The starting design is a 126-residue nanobody that lays its CDR3 loop across a largely helical patch of its target, a Rap1a immunity protein domain-containing protein from Methylococcaceae. Beside it, CDR2 and nearby framework residues meet a target loop.

Target sequence: MKASKLILIATMLMPISANAGFNAFINGQKLHDKSTAYKSGDIDNAELYDAGAYVYYVMGVVDATIGSGLFCPQNITSDQAANVVSKYLNEHPELWSSSADSLVKAALMKEWPCPK

Starting nanobody: EVQLVESGGGVVQPGGSLRLSCAASGFTFSNYAMYWYRQAAGIERELIASISSDGFTLYVKSVKGRFTISRDNSENTMYLQMNSLRAEDTGLYYCAKNNGENISPYLPLFLVLDYWGQGTLVTVSS

Computed backbone of the complex, before any changes:
Amino acid sequence: MKASKLILIATMLMPISANAGFNAFINGQKLHDKSTAYKSGDIDNAELYDAGAYVYYVMGVVDATIGSGLFCPQNITSDQAANVVSKYLNEHPELWSSSADSLVKAALMKEWPCPK
Amino acid sequence: EVQLVESGGGVVQPGGSLRLSCAASGFTFSNYAMYWYRQAAGIERELIASISSDGFTLYVKSVKGRFTISRDNSENTMYLQMNSLRAEDTGLYYCAKNNGENISPYLPLFLVLDYWGQGTLVTVSS
């Protein structure tokens, strides 16, 4: 009888799962799928849309985090950032289940570390 | 004031060649991606080629291998060499300037470009 009441209390204390929180970002798989059109040899409107969506996502993360101290480029173009992120995604397929913005930030931090 | 002036249009037979020029002024040309668009009668303008500030080129499939975009930053001029011209290449050809410095030429489906030339007419007819 006391063990049954403890089980009920334990189920009420189950931690709130991660799926109750933030769920709005695309993952690395979806970002990588878009990035395959970036600097491809052949382009149509669908590929141009995918490449543009990829670059625009990367620009958005750069704009949101530049000046935060997370990474320290001297001078950056959207194509430089897009190239850095594409390289990082290709090198780390094991990470593609992670959020796309976290992978973009990791790529930028690796390429442009801040001085200590 | 930003100005873009196209030239080099004309009438050619199928299989012929033309070279278009876009003379730019009023901005630091070397810092901007540049575009060529064309517009056939009754159709919206369509992107055909772009060139980044550092010379990376993008072509739509219908012109790749036939058209060559280039730039001369010392002359503030972009070019479009058009070879193996076809009847469907007939149209008004515009140059356009990217809205911001250091922005990728892949973004034309996501931007409304603010700065356009007046266009130069290319007619491909037998």
């Amino acid at each position: 009888m006391k063990a049954s009441k403890l089980i009920l209390i334990a189920t009420m204390l189950m931690p709130i799962s991660a799926n109750a929180g933030f769920n709005a970002f695309i993952n690395g798989q979806k970002l990588h799928d878009k990035s395959t059109a970036y600097k491809s040899g052949d382009i149509d409107n669908a590929e141009l849309y995918d490449a543009g969506a990829y670059v625009y996502y990367v620009m958005g993360v750069v704009d949101a985090t530049i000046g935060s101290g997370l990474f320290c480029p001297q001078n950056i173009t959207s194509d430089q950032a897009a190239n850095v992120v594409s390289k990082y995604l290709n090198e780390h397929p094991e990470l593609w289940s992670s959020s796309a913005d976290s992978l973009v930030k990791a790529a930028l931090m690796k390429e442009w570390p801040c001085p200590k | 004031e930003v100005q873009l002036v196209e030239s080099g249009g004309g009438v050619v037979q199928p299989g012929g060649s033309l070279r278009l020029s876009c003379a730019a002024s009023g901005f630091t040309f070397s810092n901007y991606a540049m575009y060529w668009y064309r517009q056939a009668a009754g159709i919206e303008r369509e992107l055909i080629a772009s060139i980044s500030s550092d010379g990376f080129t993008l072509y739509v499939k219908s012109v790749k291998g036939r058209f060559t975009i280039s730039r001369d930053n010392s002359e503030n001029t972009m070019y479009l060499q058009m070879n193996s011209l076809r009847a469907e290449d007939t149209g008004l050809y515009y140059c356009a300037k990217n809205n911001g410095e250091n922005i990728s030429p892949y973004l034309p489906l996501f931007l409304v470009l603010d700065y356009w030339g007046q266009g130069t007419l290319v007619t491909v007819s037998s």

Numbering runs sequentially along each chain, without an antibody scheme. The binder's Tyr106, Leu107, Leu109 and Phe110 form a hydrophobic cluster against the target, while its Lys61 makes salt bridges with target Asp44 and Glu47. All structures and binding outcomes here are computed predictions, not measurements. Each mutant is built on, and compared with, the best design so far, called the reference.

## Leucine at 106

Binder Tyr106 touches target Tyr38, Lys39, Ile43 and Ala51, and hydrogen-bonds to the Lys39 backbone. Does p.Tyr106Leu retain, exceed or fall short of the reference's predicted binding?

It falls short, and no reliable binding pose emerges. Leucine probably cannot replace the ring's packing or the hydroxyl's hydrogen bond.

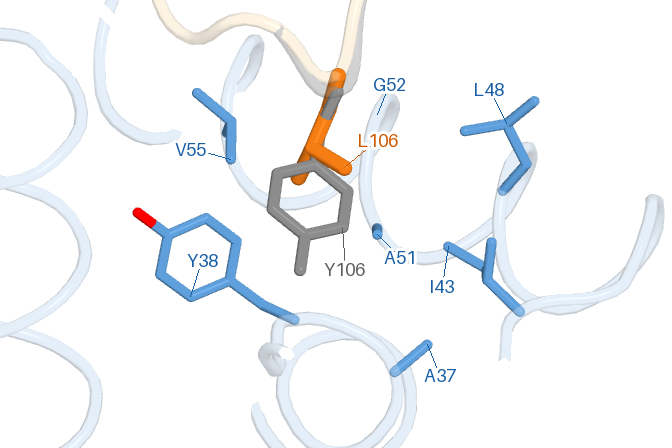
The p.Tyr106Leu edit near target Tyr38, Ile43 and Ala51, with the old side chain gray, the new one orange and target residues blue. Each close-up shows one of several predicted models, with close polar atoms joined by dashes; the text follows the consensus of the predictions, so the two can differ.

## Arginine at 100

Binder Gly100, in CDR3, has no steady contact with the target. Would p.Gly100Arg be expected to raise or lower binding?

Neither: predicted binding is about the same, and the reference stays. Arginine finds no lasting partner either, suggesting that this position lies outside the interface.

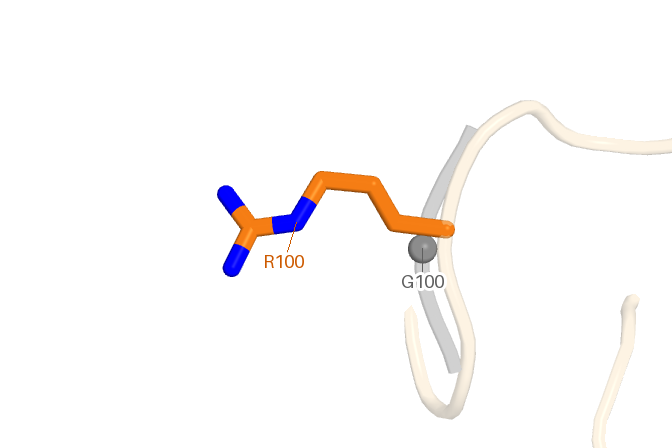
The p.Gly100Arg edit, with no target residue close enough to draw.

## Positions 56 and 103

Binder Phe56 rests against target Lys39, while binder Ile103 grazes target Met59 and Ser78. Does p.Phe56Arg + p.Ile103Asn hold on as well as before?

No, it is predicted to hold less well, and its placement is uncertain. Arginine may repel Lys39, or asparagine may suit the methionine's surroundings poorly; the effects cannot be separated.

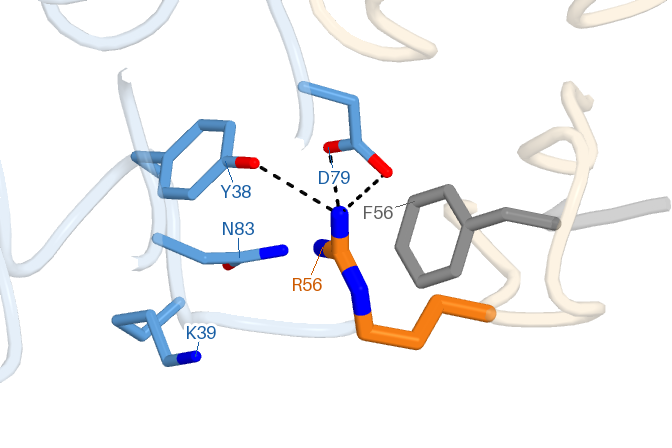
The p.Phe56Arg edit near target Tyr38, Lys39 and Asp79.

## Proline at 59

Binder Tyr59, in CDR2, only brushes target Ile43. Would p.Tyr59Pro make binding worse or better?

Better, by prediction, and this mutant becomes the reference. Proline also just brushes Ile43, but CDR3 contacts shift: binder Ile103 gains target Tyr56 and Met59, binder Pro108 gains Tyr56, and binder Leu107 loses target Gly52, Val55 and Tyr56. A stiffer backbone may adjust how the nanobody sits, though the local contacts do not explain the gain.

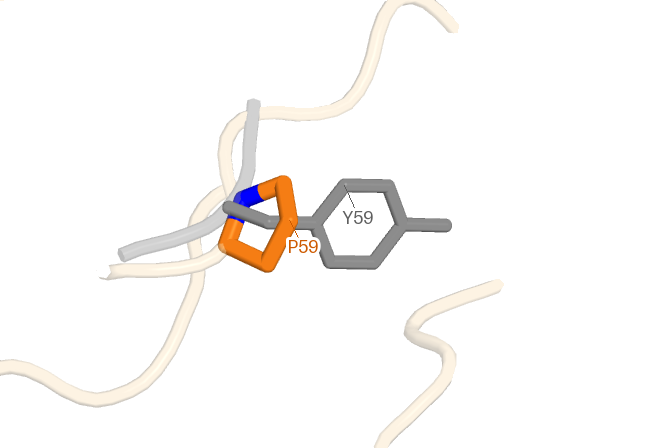
The p.Tyr59Pro edit, with no target residue near enough to show.

## Phenylalanine at 106

Binder Tyr106 now meets target Tyr38, Leu48 and Ala51, still bonding to the Lys39 backbone. Does p.Tyr106Phe match, beat or trail the reference?

It trails far behind in predicted binding, with no dependable pose. Only the hydroxyl is removed, which points to its hydrogen bond as an anchor.

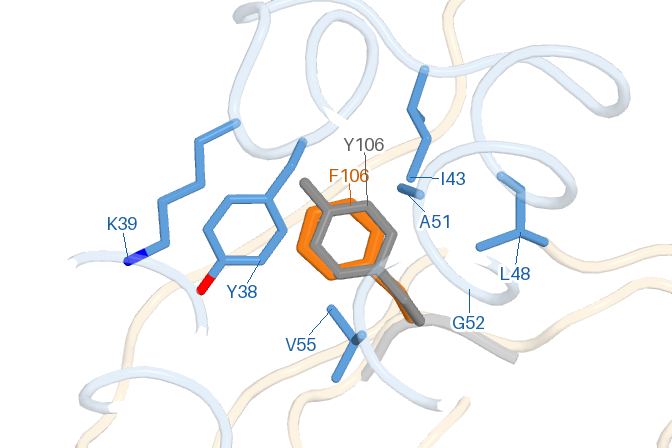
The p.Tyr106Phe edit among target Tyr38, Lys39, Leu48 and Ala51.

## Tyrosine at 103

Binder Ile103 lies against target Tyr56 and Met59. Should p.Ile103Tyr raise or lower predicted binding?

Lower it, most likely by a lot. The mutant cannot be placed confidently, perhaps because the long aromatic side chain overfills the space.

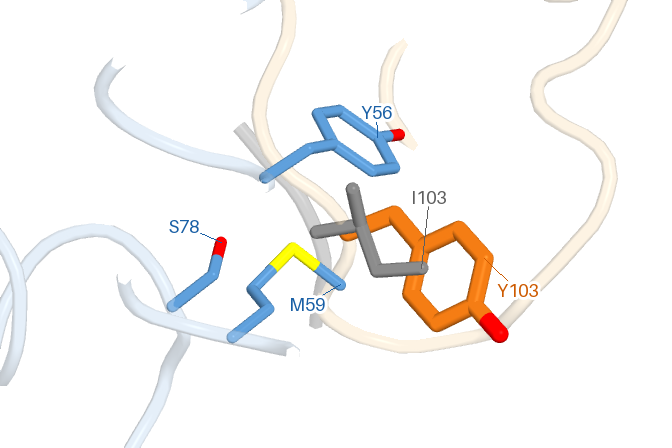
The p.Ile103Tyr edit beside target Tyr56, Met59 and Ser78.

## Leucine at 106, with Pro59

With Pro59 in place, binder Tyr106 touches target Leu48 along with Tyr38 and Ala51. Does p.Tyr106Leu hold on as well as the reference in this setting?

No, its predicted hold is far weaker, without a settled pose. Leucine and phenylalanine both lack the hydroxyl, so hydrophobic bulk alone seems insufficient.

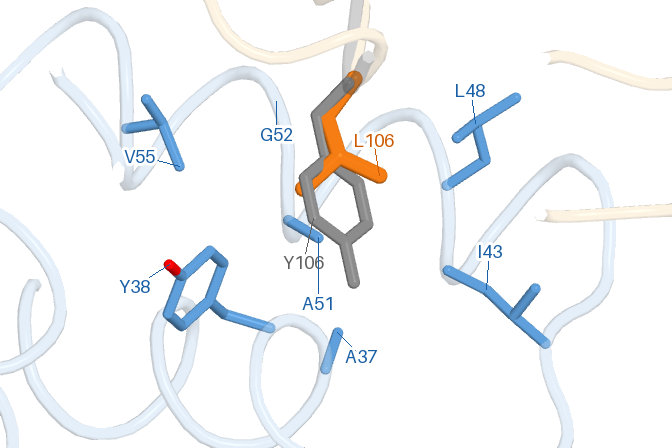
The p.Tyr106Leu edit near target Tyr38, Leu48 and Ala51.

## Positions 56 and 102

Binder Phe56 contacts target Lys39; binder Asn102 touches target Thr77 and shares a backbone hydrogen bond with Ser78. Would p.Phe56Arg + p.Asn102Phe make a worse binder or a better one?

Worse, as modelled, with no convincing pose. Both mutants carrying Arg56 lose ground, consistent with charge repulsion, but neither tests it alone.

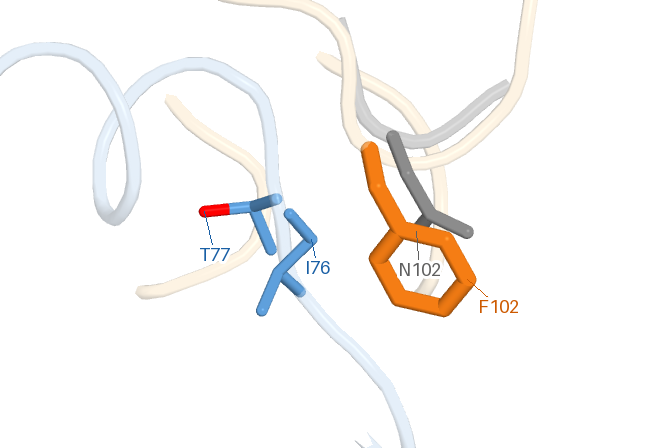
The p.Asn102Phe edit beside target Ile76 and Thr77.

## Positions 105 and 109

Binder Pro105 skims target Asp79, and binder Leu109 leans on target Tyr49. Does p.Pro105Ala + p.Leu109Gln retain, exceed or fall short of the reference's binding?

It is predicted to fall short, and its pose is unresolved. Alanine may loosen the loop, polar glutamine may pack poorly against the ring, or both.

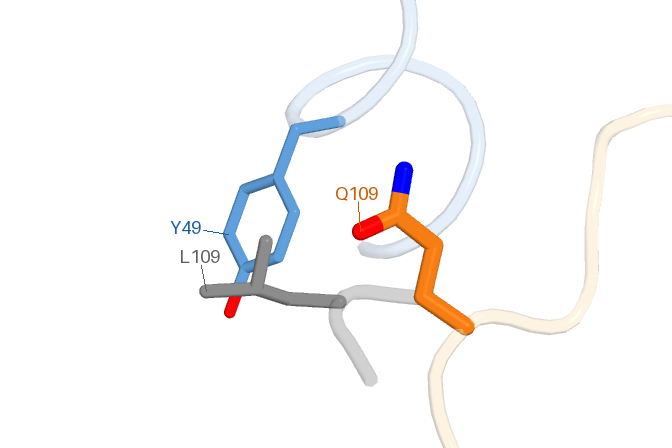
The p.Leu109Gln edit beside target Tyr49.

## Alanine at 104

Binder Ser104 hydrogen-bonds through its backbone to target Ser78. Would p.Ser104Ala be expected to strengthen or weaken binding?

Weaken it sharply, according to the prediction, leaving no trustworthy pose. Alanine could keep that backbone bond, so the serine hydroxyl probably matters. It bonds to target Asp79 in the starting design, though that contact is not evident in this reference.

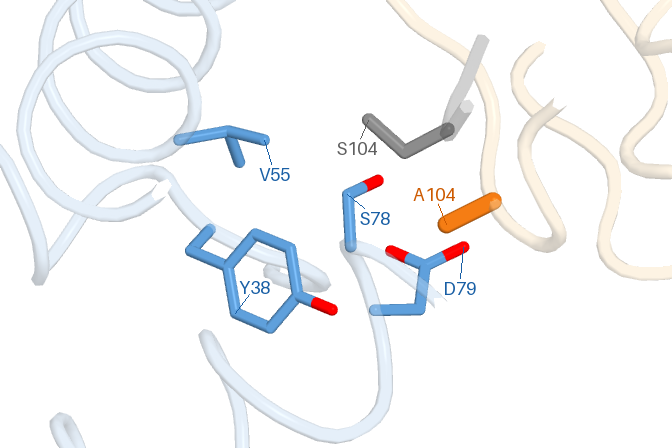
The p.Ser104Ala mutant laid onto the earlier design's pose, near target Ser78 and Asp79.

## Lysine at 104

The same binder serine, bonded to target Ser78, sits near the target's acidic Asp79. Does p.Ser104Lys hold on as well as before?

No, its computed hold is much poorer, and no clear pose forms. Despite its complementary charge, lysine may be too long, and like alanine it lacks the hydroxyl.

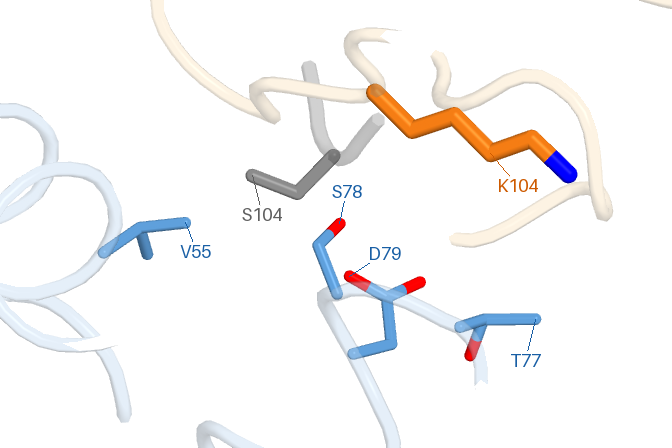
The p.Ser104Lys edit near target Val55, Ser78 and Asp79.

## Threonine at 102

Binder Asn102 sits against target Thr77, its backbone paired with that of Ser78. Would p.Asn102Thr make binding worse or better?

Far worse, in the prediction, with no reliable placement. Threonine branches close to the backbone and may disturb the geometry of that pairing.

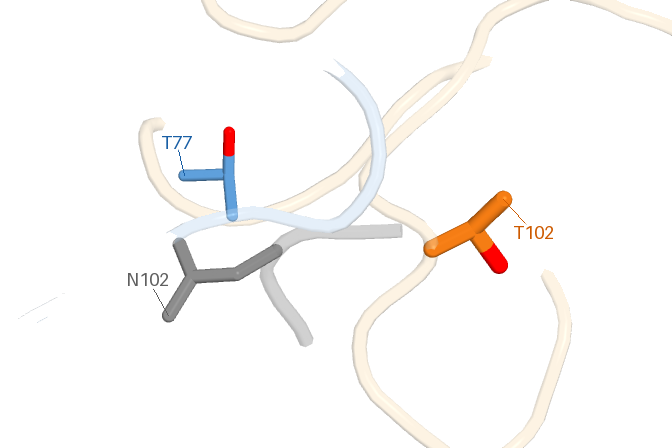
The p.Asn102Thr mutant laid onto the earlier design's pose, beside target Thr77.

## Positions 56 and 108

Binder Phe56 touches target Lys39, and binder Pro108 touches target Tyr56. Does p.Phe56Trp + p.Pro108Val match, exceed or trail the reference's predicted binding?

It exceeds it by a wide margin, and both edits carry forward. Tryptophan keeps Lys39 and reaches target Asp79, while valine switches to target Leu48. Binder Tyr106 regains packing against Lys39 and binder Leu107 recovers target Gly52 and Val55, though binder Ile103 loses Tyr56. A broader ring and a less constrained loop may both help; neither edit can claim the gain alone.

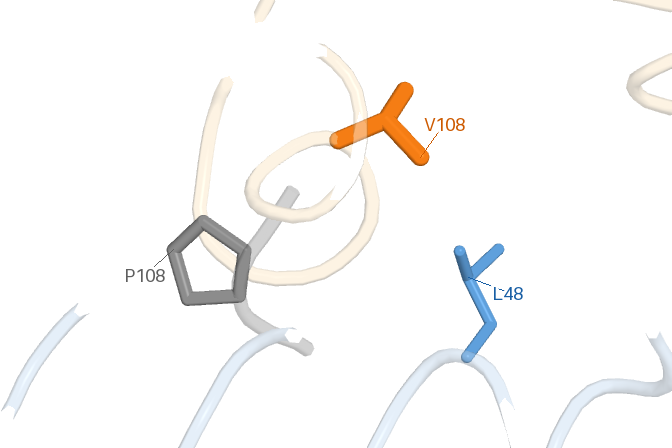
The p.Pro108Val edit beside target Leu48, with the old binder laid onto the new pose.

## Proline at 112

Binder Val112, in CDR3, makes no consistent target contact. Would p.Val112Pro be expected to raise or lower binding?

Raise it, the prediction says, making this the new reference. Proline also lacks a steady contact, but binder Pro59 gains a backbone hydrogen bond with target Ile43. The benefit is presumably indirect, perhaps through a steadier CDR3.

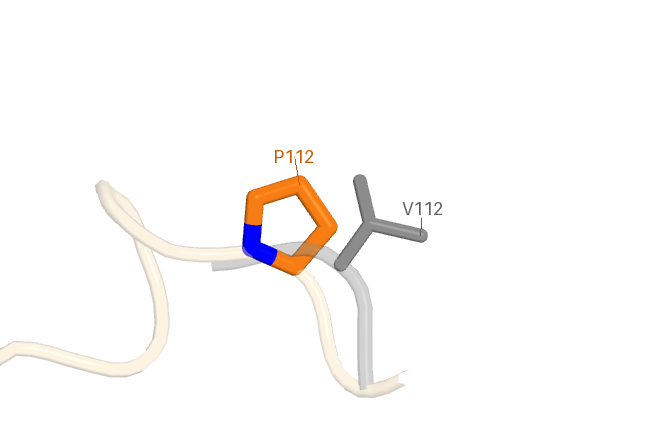
The p.Val112Pro edit, with no target residue within drawing range.

## Positions 107 and 110

Binder Leu107 covers target Gly52, Val55, Tyr56 and Met59; binder Phe110 covers target Tyr49, Gly52, Ala53 and Tyr56. Does p.Leu107Trp + p.Phe110Trp hold on as well as the reference?

No, it is predicted to hold far less well. Trp107 keeps only Tyr56, and Trp110 only Tyr49 and Tyr56. Binder Lys61 loses its packing against target Asp42 and Ile43, plus its backbone bond to the latter. New contacts from binder Leu47, Trp56 and Leu58 do not compensate. Together, the tryptophans are probably too bulky to settle against the helix.

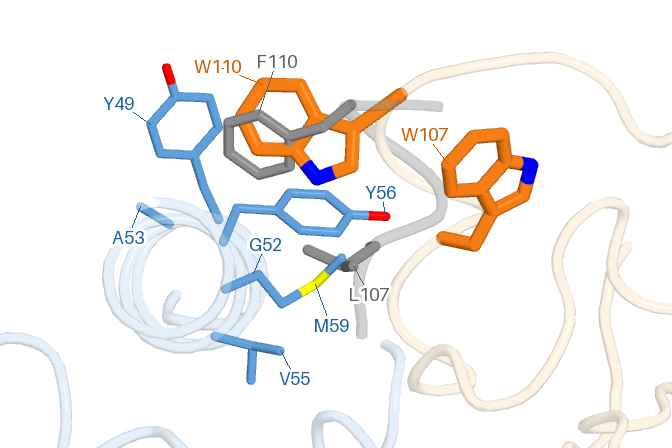
The p.Leu107Trp + p.Phe110Trp edits against target Tyr49, Gly52, Val55 and Tyr56.

## What the target wants

The best design is p.Phe56Trp + p.Tyr59Pro + p.Pro108Val + p.Val112Pro. It has a confidently modelled interface and is predicted to bind far better than the start.

Its sequence: EVQLVESGGGVVQPGGSLRLSCAASGFTFSNYAMYWYRQAAGIERELIASISSDGWTLPVKSVKGRFTISRDNSENTMYLQMNSLRAEDTGLYYCAKNNGENISPYLVLFLPLDYWGQGTLVTVSS

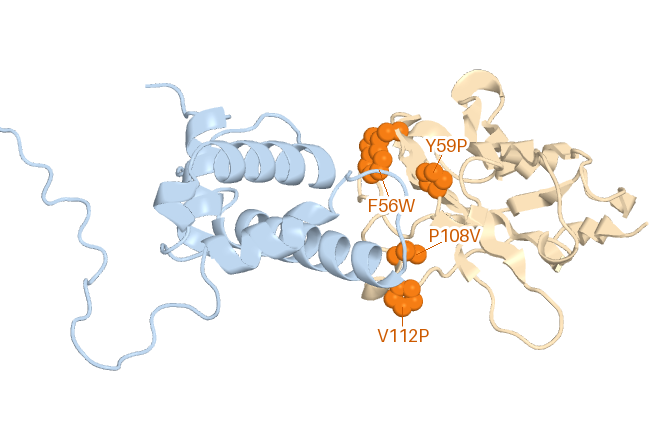
The whole final complex, target pale blue and binder pale orange, with side chains that differ from the start as orange spheres.

The predictions favor a closely fitted hydrophobic CDR3 surface, with binder Leu107, Val108, Leu109, Phe110 and Leu111 covering the target helix from Leu48 to Met59. Beside it, they favor specific polar residues: binder Tyr106 with its hydroxyl on the target's Lys39 backbone, and binder Asn102 and Ser104 along target Thr77 to Asp79.

Outside CDR3, the favored design spans target Lys39 and Asp79 with a large aromatic at binder position 56, and pairs binder Lys61 with target Asp44 and Glu47. Prolines at binder positions 59 and 112 improve predicted binding, probably by shaping the backbone.

On the binder, the predictions argue against removing the hydroxyl at 104 or 106, placing threonine at 102 or tyrosine at 103, and enlarging both 107 and 110 to tryptophan. Arginine at 56 and polar replacements at 103 or 109 also look unfavorable, though the evidence comes only from paired edits.